# Editing a nanobody against a bacterial HEAT repeat protein

The target, from a bacterial HEAT repeat domain-containing protein: MTIIDKLATSLHRKDEGPNQELAKEIANRDDRAAVKELVDNLHHSDKNIQSDCIKVLYEIGDLQPSLIAEYIQEFVAMLDHKNNRLVWGL

The starting nanobody: QVQLVQSGGGLVQAGGSLRLSCAASVRLSRYGIQGWYRQAPGKQRELVADILGGGGTIYADSGKGRFTISRDNAKNTVYLQMNRLKPEDTAVYYCHALDAEDEITAAWGQGTQVTVSS

Folding the sequences together gives this model.
């Protein structure tokens, strides 16, 4: 079972509970591989999966910012590439 | 779409302090990130500090211990308090905002010059 299988969208949920619980689990375990999987899926073809990955990453950042700090520059790069009218952050 | 209006900045002597402000036109959600990047002449834009929607803060090493990011949610404004400024802090400072809640919104402020004289 992948990290993506635990997202709210994958569980057919509309609330943020699954995403928040996943973030707590990742932060408590210092699970850097899970963080990388979430970041890799910021380009996922399903917009709902992309959104959930971003939300989980933000929840992790509130719990343990050091886990996501190394990826912040990647978000900045995405902002620079999306100065057009395209969807920002993805 | 989010608009960001920066204020603060200017010329200050080394050892001095400045407070930068960045007001957003809309309230960012819990899934927002706001902060500052800076670009000195001949260098690439670099992170200074970020604050996440839930309050988590991230600082680049260059300003850690001297810079503090904070947010006033009532005013949709983030602040960067810069203390013990050094000539190498001289740069154009850009605020940014990103929000993943519903229509993802990303924006950069207009930039403000910070010049630290020796």
């Amino acid at each position: 079972m992948t990290i993506i299988d635990k997202l709210a969208t994958s569980l057919h949920r509309k609330d943020e509970g699954p995403n928040q619980e996943l973030a707590k689990e990742i932060a408590n375990r210092d699970d850097r591989a899970a963080v990388k999987e979430l970041v890799d899926n910021l380009h996922h073809s399903d917009k709902n999966i992309q959104s959930d990955c971003i939300k989980v990453l933000y929840e992790i950042g509130d719990l343990q910012p050091s886990l996501i700090a190394e990826y912040i520059q990647e978000f900045v790069a995405m902002l620079d590439h999306k100065n057009n009218r395209l969807v920002w952050g993805l | 779409q989010v608009q960001l209006v920066q204020s603060g900045g200017g010329l200050v002597q080394a050892g001095g302090s400045l407070r930068l402000s960045c007001a957003a036109s809309v309230r960012l959600s819990r899934y927002g990130i706001q902060g500052w990047y800076r670009q000195a002449p001949g260098k690439q834009r670099e992170l200074v500090a970020d604050i996440l929607g839930g309050g988590g803060t991230i600082y680049a090493d260059s300003g850690k211990g001297r810079f503090t990011i904070s947010r006033d949610n009532a005013k949709n404004t983030v602040y960067l308090q810069m203390n013990r400024l050094k000539p190498e802090d001289t740069a154009v400072y850009y605020c940014h905002a990103l929000d993943a809640e519903d229509e993802i919104t990303a924006a950069w402020g207009q930039g403000t010059q910070v010049t630290v004289s020796s």

The site is helical, with an acidic stretch at E59 and D62 beside Y58, a hydrophobic strip through I68, I72, V76 and L79, and a polar end around D80. The nanobody meets it with all three CDR loops and part of its framework. Residues are numbered sequentially along each chain, without an antibody numbering scheme.

All structures and binding changes here are computed predictions, not experimental observations. Each variant is built on the best design so far, the current lead, and compared with it.

## 1. Y31->V/I33->E

In the binder's CDR1, Y31 packs against target E16, K55, Y58 and E59 and hydrogen-bonds to E59, while I33 rests on target Y58 and I72. Predicted recognition of the target is far poorer in this variant.

No reliable pose emerges. Valine lacks tyrosine's reach and glutamate brings charge to a greasy patch, so either edit could be responsible.

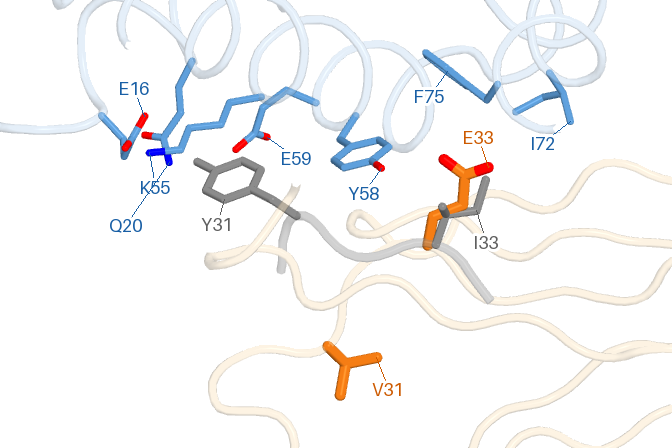
Y31->V/I33->E overlaid on the earlier pose near target K55, Y58, E59 and I72, with old side chains gray, new ones orange and target residues blue. Throughout, dashed lines are the polar contacts of just the one model drawn; some don't hold up in repeat predictions, and the text doesn't count them.

## 2. D50->K/G55->K

Both positions are in CDR2, where D50 grazes target I72 and G55 grazes target D62. The calculations indicate that these edits disfavor complex formation.

The model cannot place the binder with confidence. Adding positive charge near an acidic surface is apparently not enough, though the two lysines' effects cannot be separated.

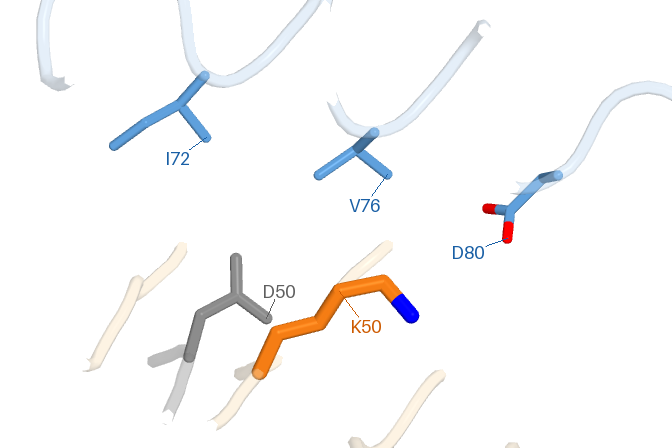
D50->K with target I72, V76 and D80.

## 3. Y31->V/G54->S

Binder Y31 lies across target K55, Y58 and E59, and the backbone of G54 in CDR2 hydrogen-bonds to target D62. The pair is predicted to compromise affinity.

Again the pose is uncertain. Losing the tyrosine ring is a shared suspect with variant 1, but serine might also strain a turn that suits glycine.

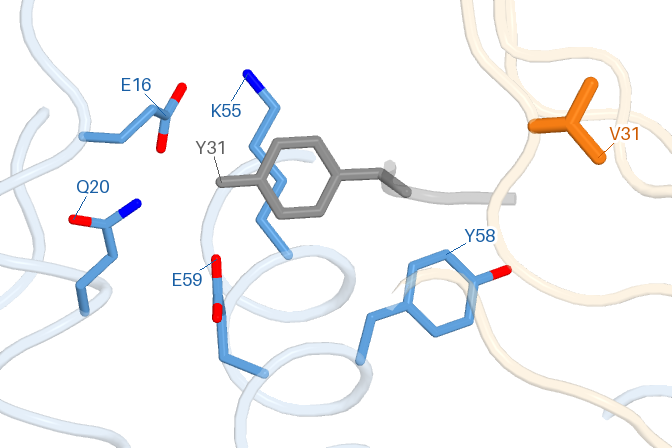
Y31->V overlaid on the earlier pose near target E16, K55, Y58 and E59.

## 4. G55->A

The binder's G55 makes only glancing contact with target D62. The modelled interaction keeps about the strength of the current lead, which stays in place.

Alanine skims D62 just as lightly, suggesting room for a methyl group but little for it to do.

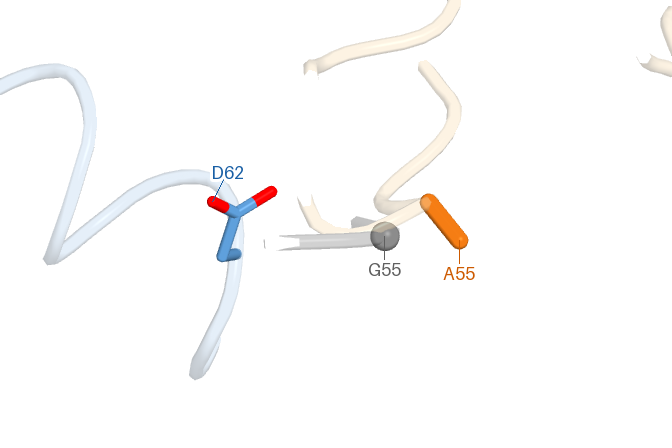
G55->A beside target D62.

## 5. L52->W

L52, in CDR2, packs against target Y58 and G61. Predicted affinity after the edit stands below that of the current lead.

There is no dependable pose to inspect. Target G61 has no side chain and leaves a shallow landing spot, for which tryptophan's double ring may be too large.

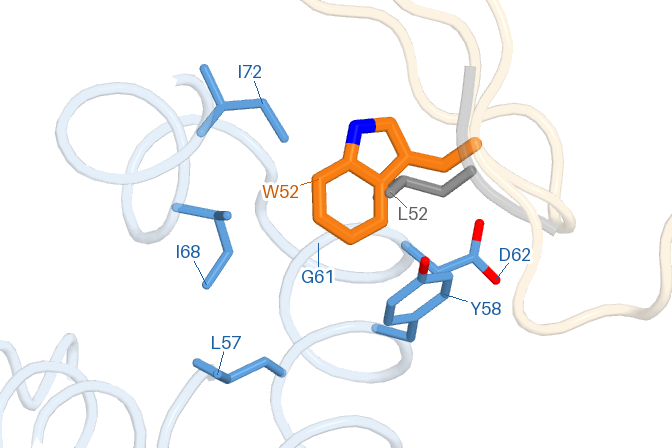
L52->W among target Y58, G61, D62, I68 and I72.

## 6. G32->N

G32, in CDR1, just brushes target Y58. This variant is expected to bind about as well as the current lead and is not kept.

Asparagine also only brushes Y58. Binder I33 picks up target F75 and binder I104 picks up target K82, with no apparent net benefit.

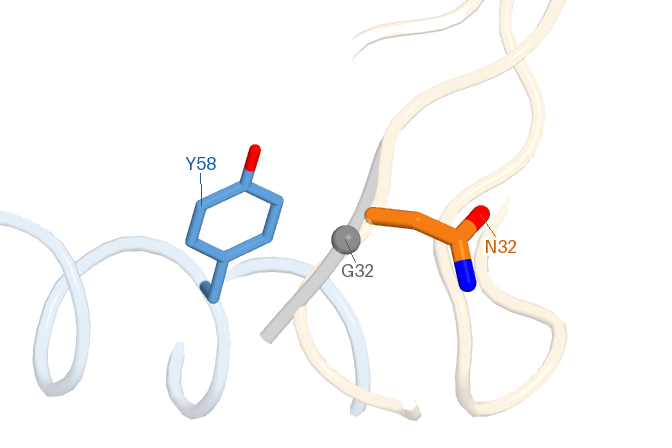
G32->N beside target Y58.

## 7. L52->H

This edit puts a small, polar ring where binder L52 meets target Y58 and G61. Recognition of the target is predicted to be poorer.

The complex has no well-defined pose. Histidine is much smaller than tryptophan, so polarity, more than bulk, may be the problem here.

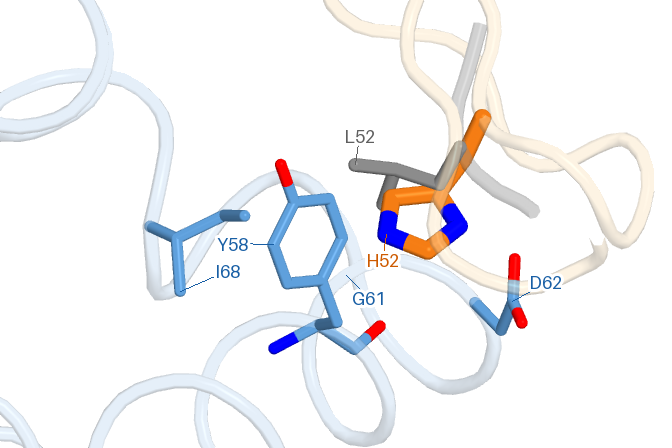
L52->H with target Y58, G61, D62 and I68.

## 8. L52->F/G53->S

Binder L52 sits on target Y58 and G61, while its neighbor G53 has no lasting target contact. The calculations indicate that the pair favors complex formation, and it becomes the current lead.

F52 keeps leucine's contacts and extends to target I72, and S53 lightly touches target D62. Phenylalanine may fit because it is less polar than histidine and smaller than tryptophan, although serine could share the credit.

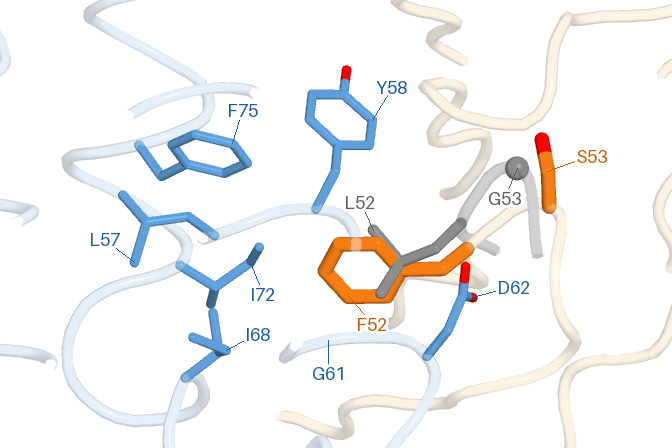
L52->F/G53->S near target Y58, G61, D62 and I72.

## 9. Y31->L

In the current lead, binder Y31 packs on target K55, Y58 and E59, hydrogen-bonding to E59 and, through its backbone, to Y58. The edit lowers predicted affinity.

Leucine holds no steady contact, and the salt bridge from binder R30 to target E59 also disappears. This single edit suggests that tyrosine anchors CDR1 in a way an aliphatic side chain cannot.

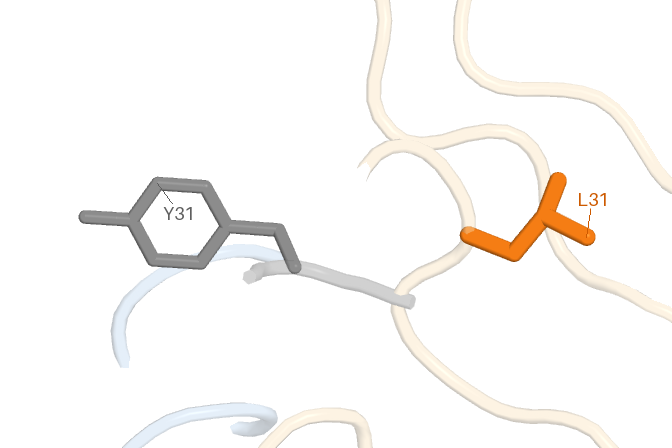
Y31->L with the old binder overlaid on the new pose and no target residue near enough to draw.

## 10. G55->N

The backbone of binder G55 now hydrogen-bonds to target D62. The variant's modelled interaction gains strength over the current lead, so the edit is carried forward.

N55 only skims D62, while binder A106 gains contact with target D80. These contacts do not clearly explain the gain. Asparagine tolerates glycine-like backbone angles and might help shape the turn.

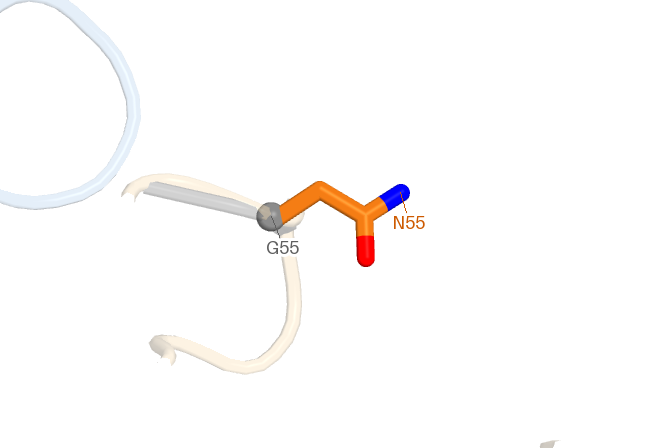
G55->N, with no target residue near enough to draw.

## 11. Y31->W/F52->L

Binder Y31 covers target K55, Y58 and E59, and binder F52 covers target Y58 and G61. Predicted affinity after these edits stands far below that of the current lead.

W31 retains similar contacts, L52 adds target D62, and binder I58 loses target P65. Such modest differences hardly explain the large drop, and neither edit can be singled out.

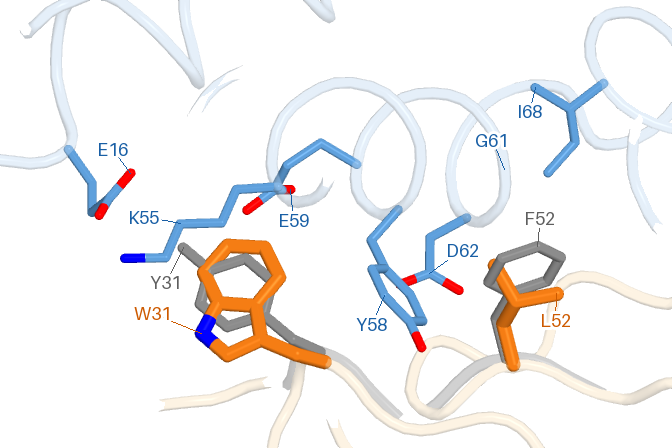
Y31->W/F52->L around target K55, Y58, E59, G61 and D62.

## 12. I33->L

I33, in CDR1, packs against target Y58 and F75. The variant is predicted to bind more avidly than the current lead and replaces it.

Leucine keeps Y58 but gives up F75, so extra contact is not the explanation. Moving the side chain's branch away from the backbone may let the loop settle more comfortably.

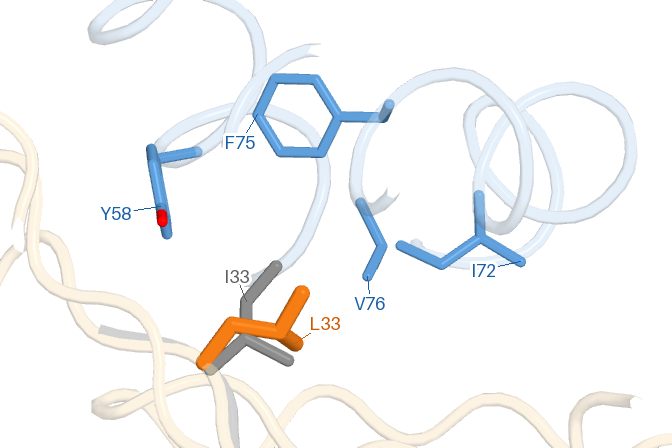
I33->L with target Y58, I72, F75 and V76.

## 13. Q34->M/A100->V

Q34, in CDR1, has no steady target contact, and A100, in CDR3, touches target Y58. Predicted recognition improves, and both edits join the current lead.

V100 packs on target I54 and L79, while M34 stays out of contact. The backbones of binder R30 and G32 gain hydrogen bonds to target Y58, and binder Y31 regains its bond to target E59, although binder L33 loses its packing on Y58. Valine plausibly fills a hydrophobic gap, but methionine could contribute from within the nanobody.

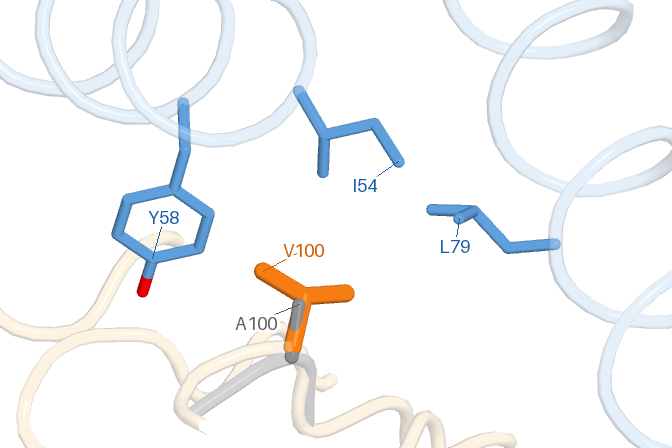
A100->V with target I54, Y58 and L79.

## 14. G56->M

G56, in CDR2, makes a backbone hydrogen bond to target D62. The calculations indicate that this edit strongly disfavors complex formation.

The pose shifts. M56 packs on target G61 and I68 but lacks the D62 bond, and binder F52 slips off G61 and D62. The turn probably has no room for a long side chain in its original seat.

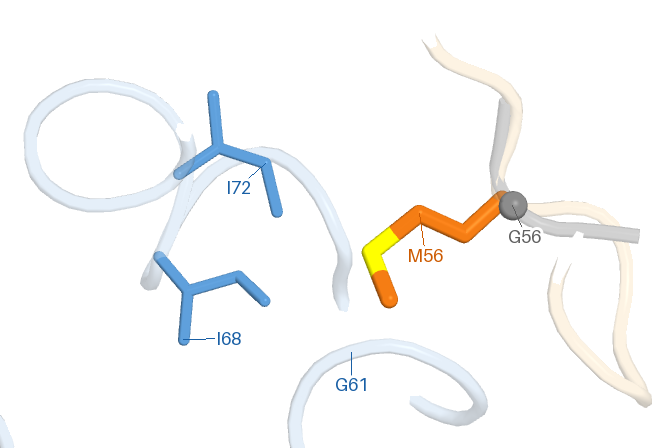
G56->M near target G61, I68 and I72, with the old binder overlaid on the new pose.

## 15. N55->K

In the current lead, the backbone of binder N55 hydrogen-bonds to target D62. The edit is predicted to leave affinity about unchanged, and asparagine stays.

Lysine preserves the backbone bond without forming a salt bridge. Its tolerance here points suspicion toward D50->K in variant 2, though that was a different background.

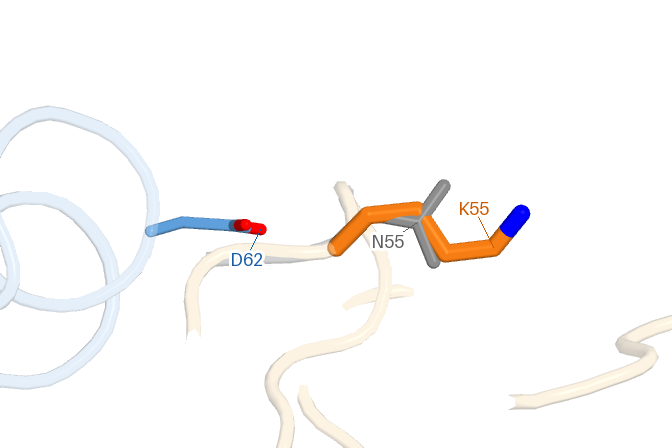
N55->K beside target D62.

## 16. R30->F/I58->A

R30, in CDR1, forms a salt bridge with target E59 and a backbone bond to target Y58. The binder's I58, in CDR2, nestles among target P65, I68, A69 and I72. The modelled interaction loses a great deal of strength against the current lead.

F30 keeps the backbone bond but can only pack against E59, and A58 scarcely reaches P65. A charge pair and a hydrophobic anchor vanish together, so their separate costs are unknown.

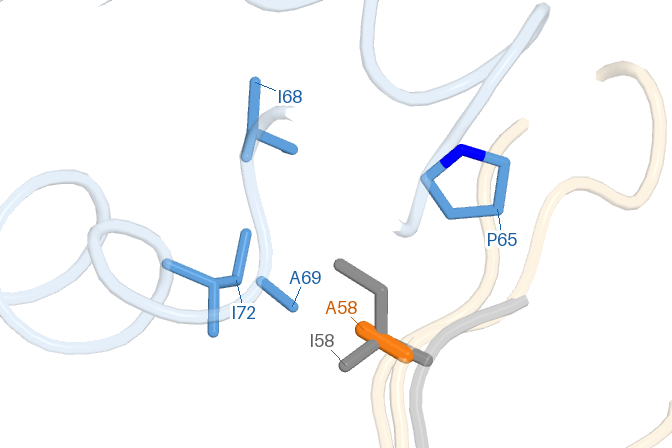
I58->A with target P65, I68, A69 and I72.

## 17. L98->I

L98, in CDR3, rests on target V76 and L79. Predicted affinity stands about level with the current lead, which is retained.

Isoleucine covers the same residues, with a few contacts gained and lost elsewhere. This patch seems to accept either branched hydrophobic shape.

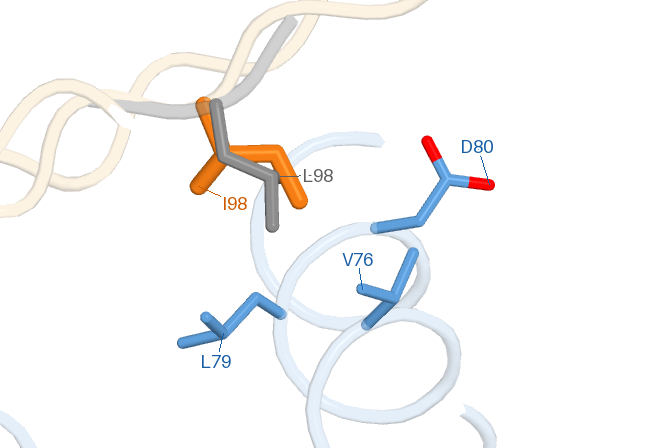
L98->I with target V76, L79 and D80.

## 18. L33->Y/H96->R

Binder L33 now only grazes target Y58, I72 and V76, while H96, in CDR3, packs on V76. This variant is expected to bind far less avidly than the current lead.

Y33 reaches target V76 and L79, and R96 forms a salt bridge with target D80. However, binder R30 loses its backbone bond to target Y58, and binder E101 gains a salt bridge to target K55 but approaches the like-charged target E16. The larger side chains may disturb the overall fit more than their new contacts repay.

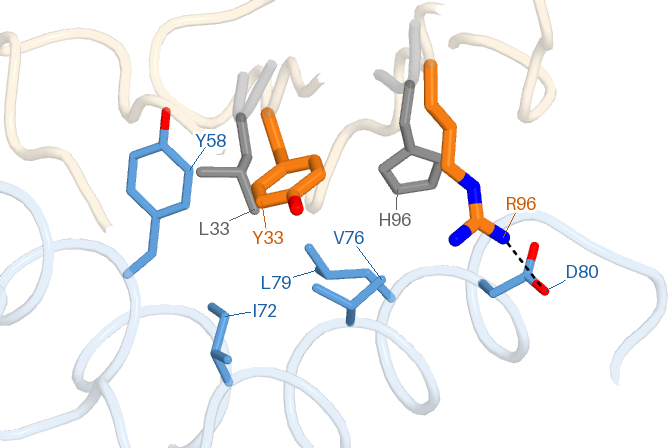
L33->Y/H96->R near target Y58, I72, V76, L79 and D80.

## 19. V100->Y

Binder V100 packs between target I54 and L79. The edit is predicted to compromise affinity and is not kept.

Tyrosine spreads over target S51, I54, K55 and Y58 but leaves L79. Binder R30 and G32 lose their backbone bonds to Y58, and although binder Y31 gains one, it loses its bond to target E59. The ring probably crowds CDR1.

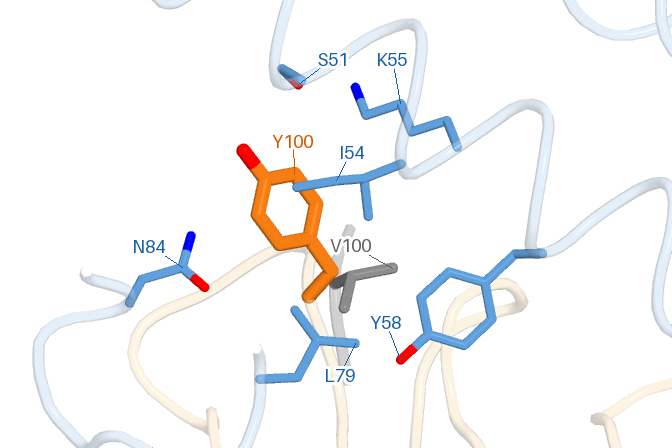
V100->Y among target S51, I54, K55, Y58 and L79.

## What this target wants

The best design overall is variant 13: QVQLVQSGGGLVQAGGSLRLSCAASVRLSRYGLMGWYRQAPGKQRELVADIFSGNGTIYADSGKGRFTISRDNAKNTVYLQMNRLKPEDTAVYYCHALDVEDEITAAWGQGTQVTVSS

It carries I33->L/Q34->M/L52->F/G53->S/G55->N/A100->V. Its predicted binding is far better than the start's, and its interface is modelled with confidence.

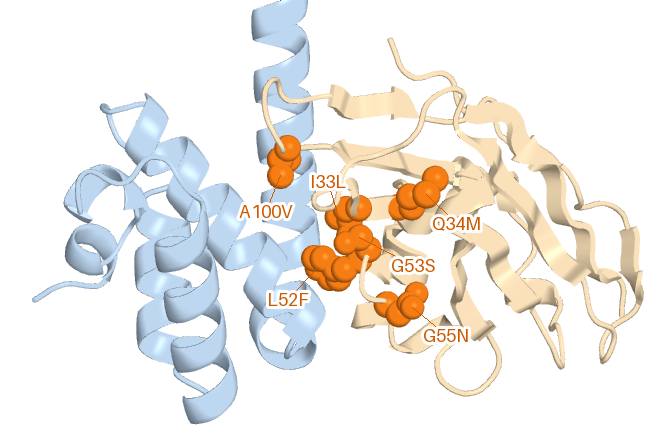
The final complex, with the target pale blue, the binder pale orange and side chains that differ from the start as orange spheres.

Around target Y58 and E59, the predictions favor keeping tyrosine at binder position 31, supported by R30's salt bridge and leucine at 33. Target D62 takes backbone hydrogen bonds from the binder's 54–56 turn, best served by glycine at 56 and asparagine or lysine at 55. Next to the turn, the favored pair is F52, lying on target Y58 and G61, and S53, hydrogen-bonding to Y58 and D62.

The hydrophobic strip appears to want medium-sized nonpolar side chains: binder I58 against target I68 and I72, leucine or isoleucine at 98 against V76 and L79, and V100, which arrived with M34, against I54 and L79.

The predictions disfavor an aliphatic residue at 31, tryptophan or histidine at 52, a long side chain at 56 and tyrosine at 100. Added bulk or a new salt bridge seems worth little if it unseats the loops around target Y58 and D62.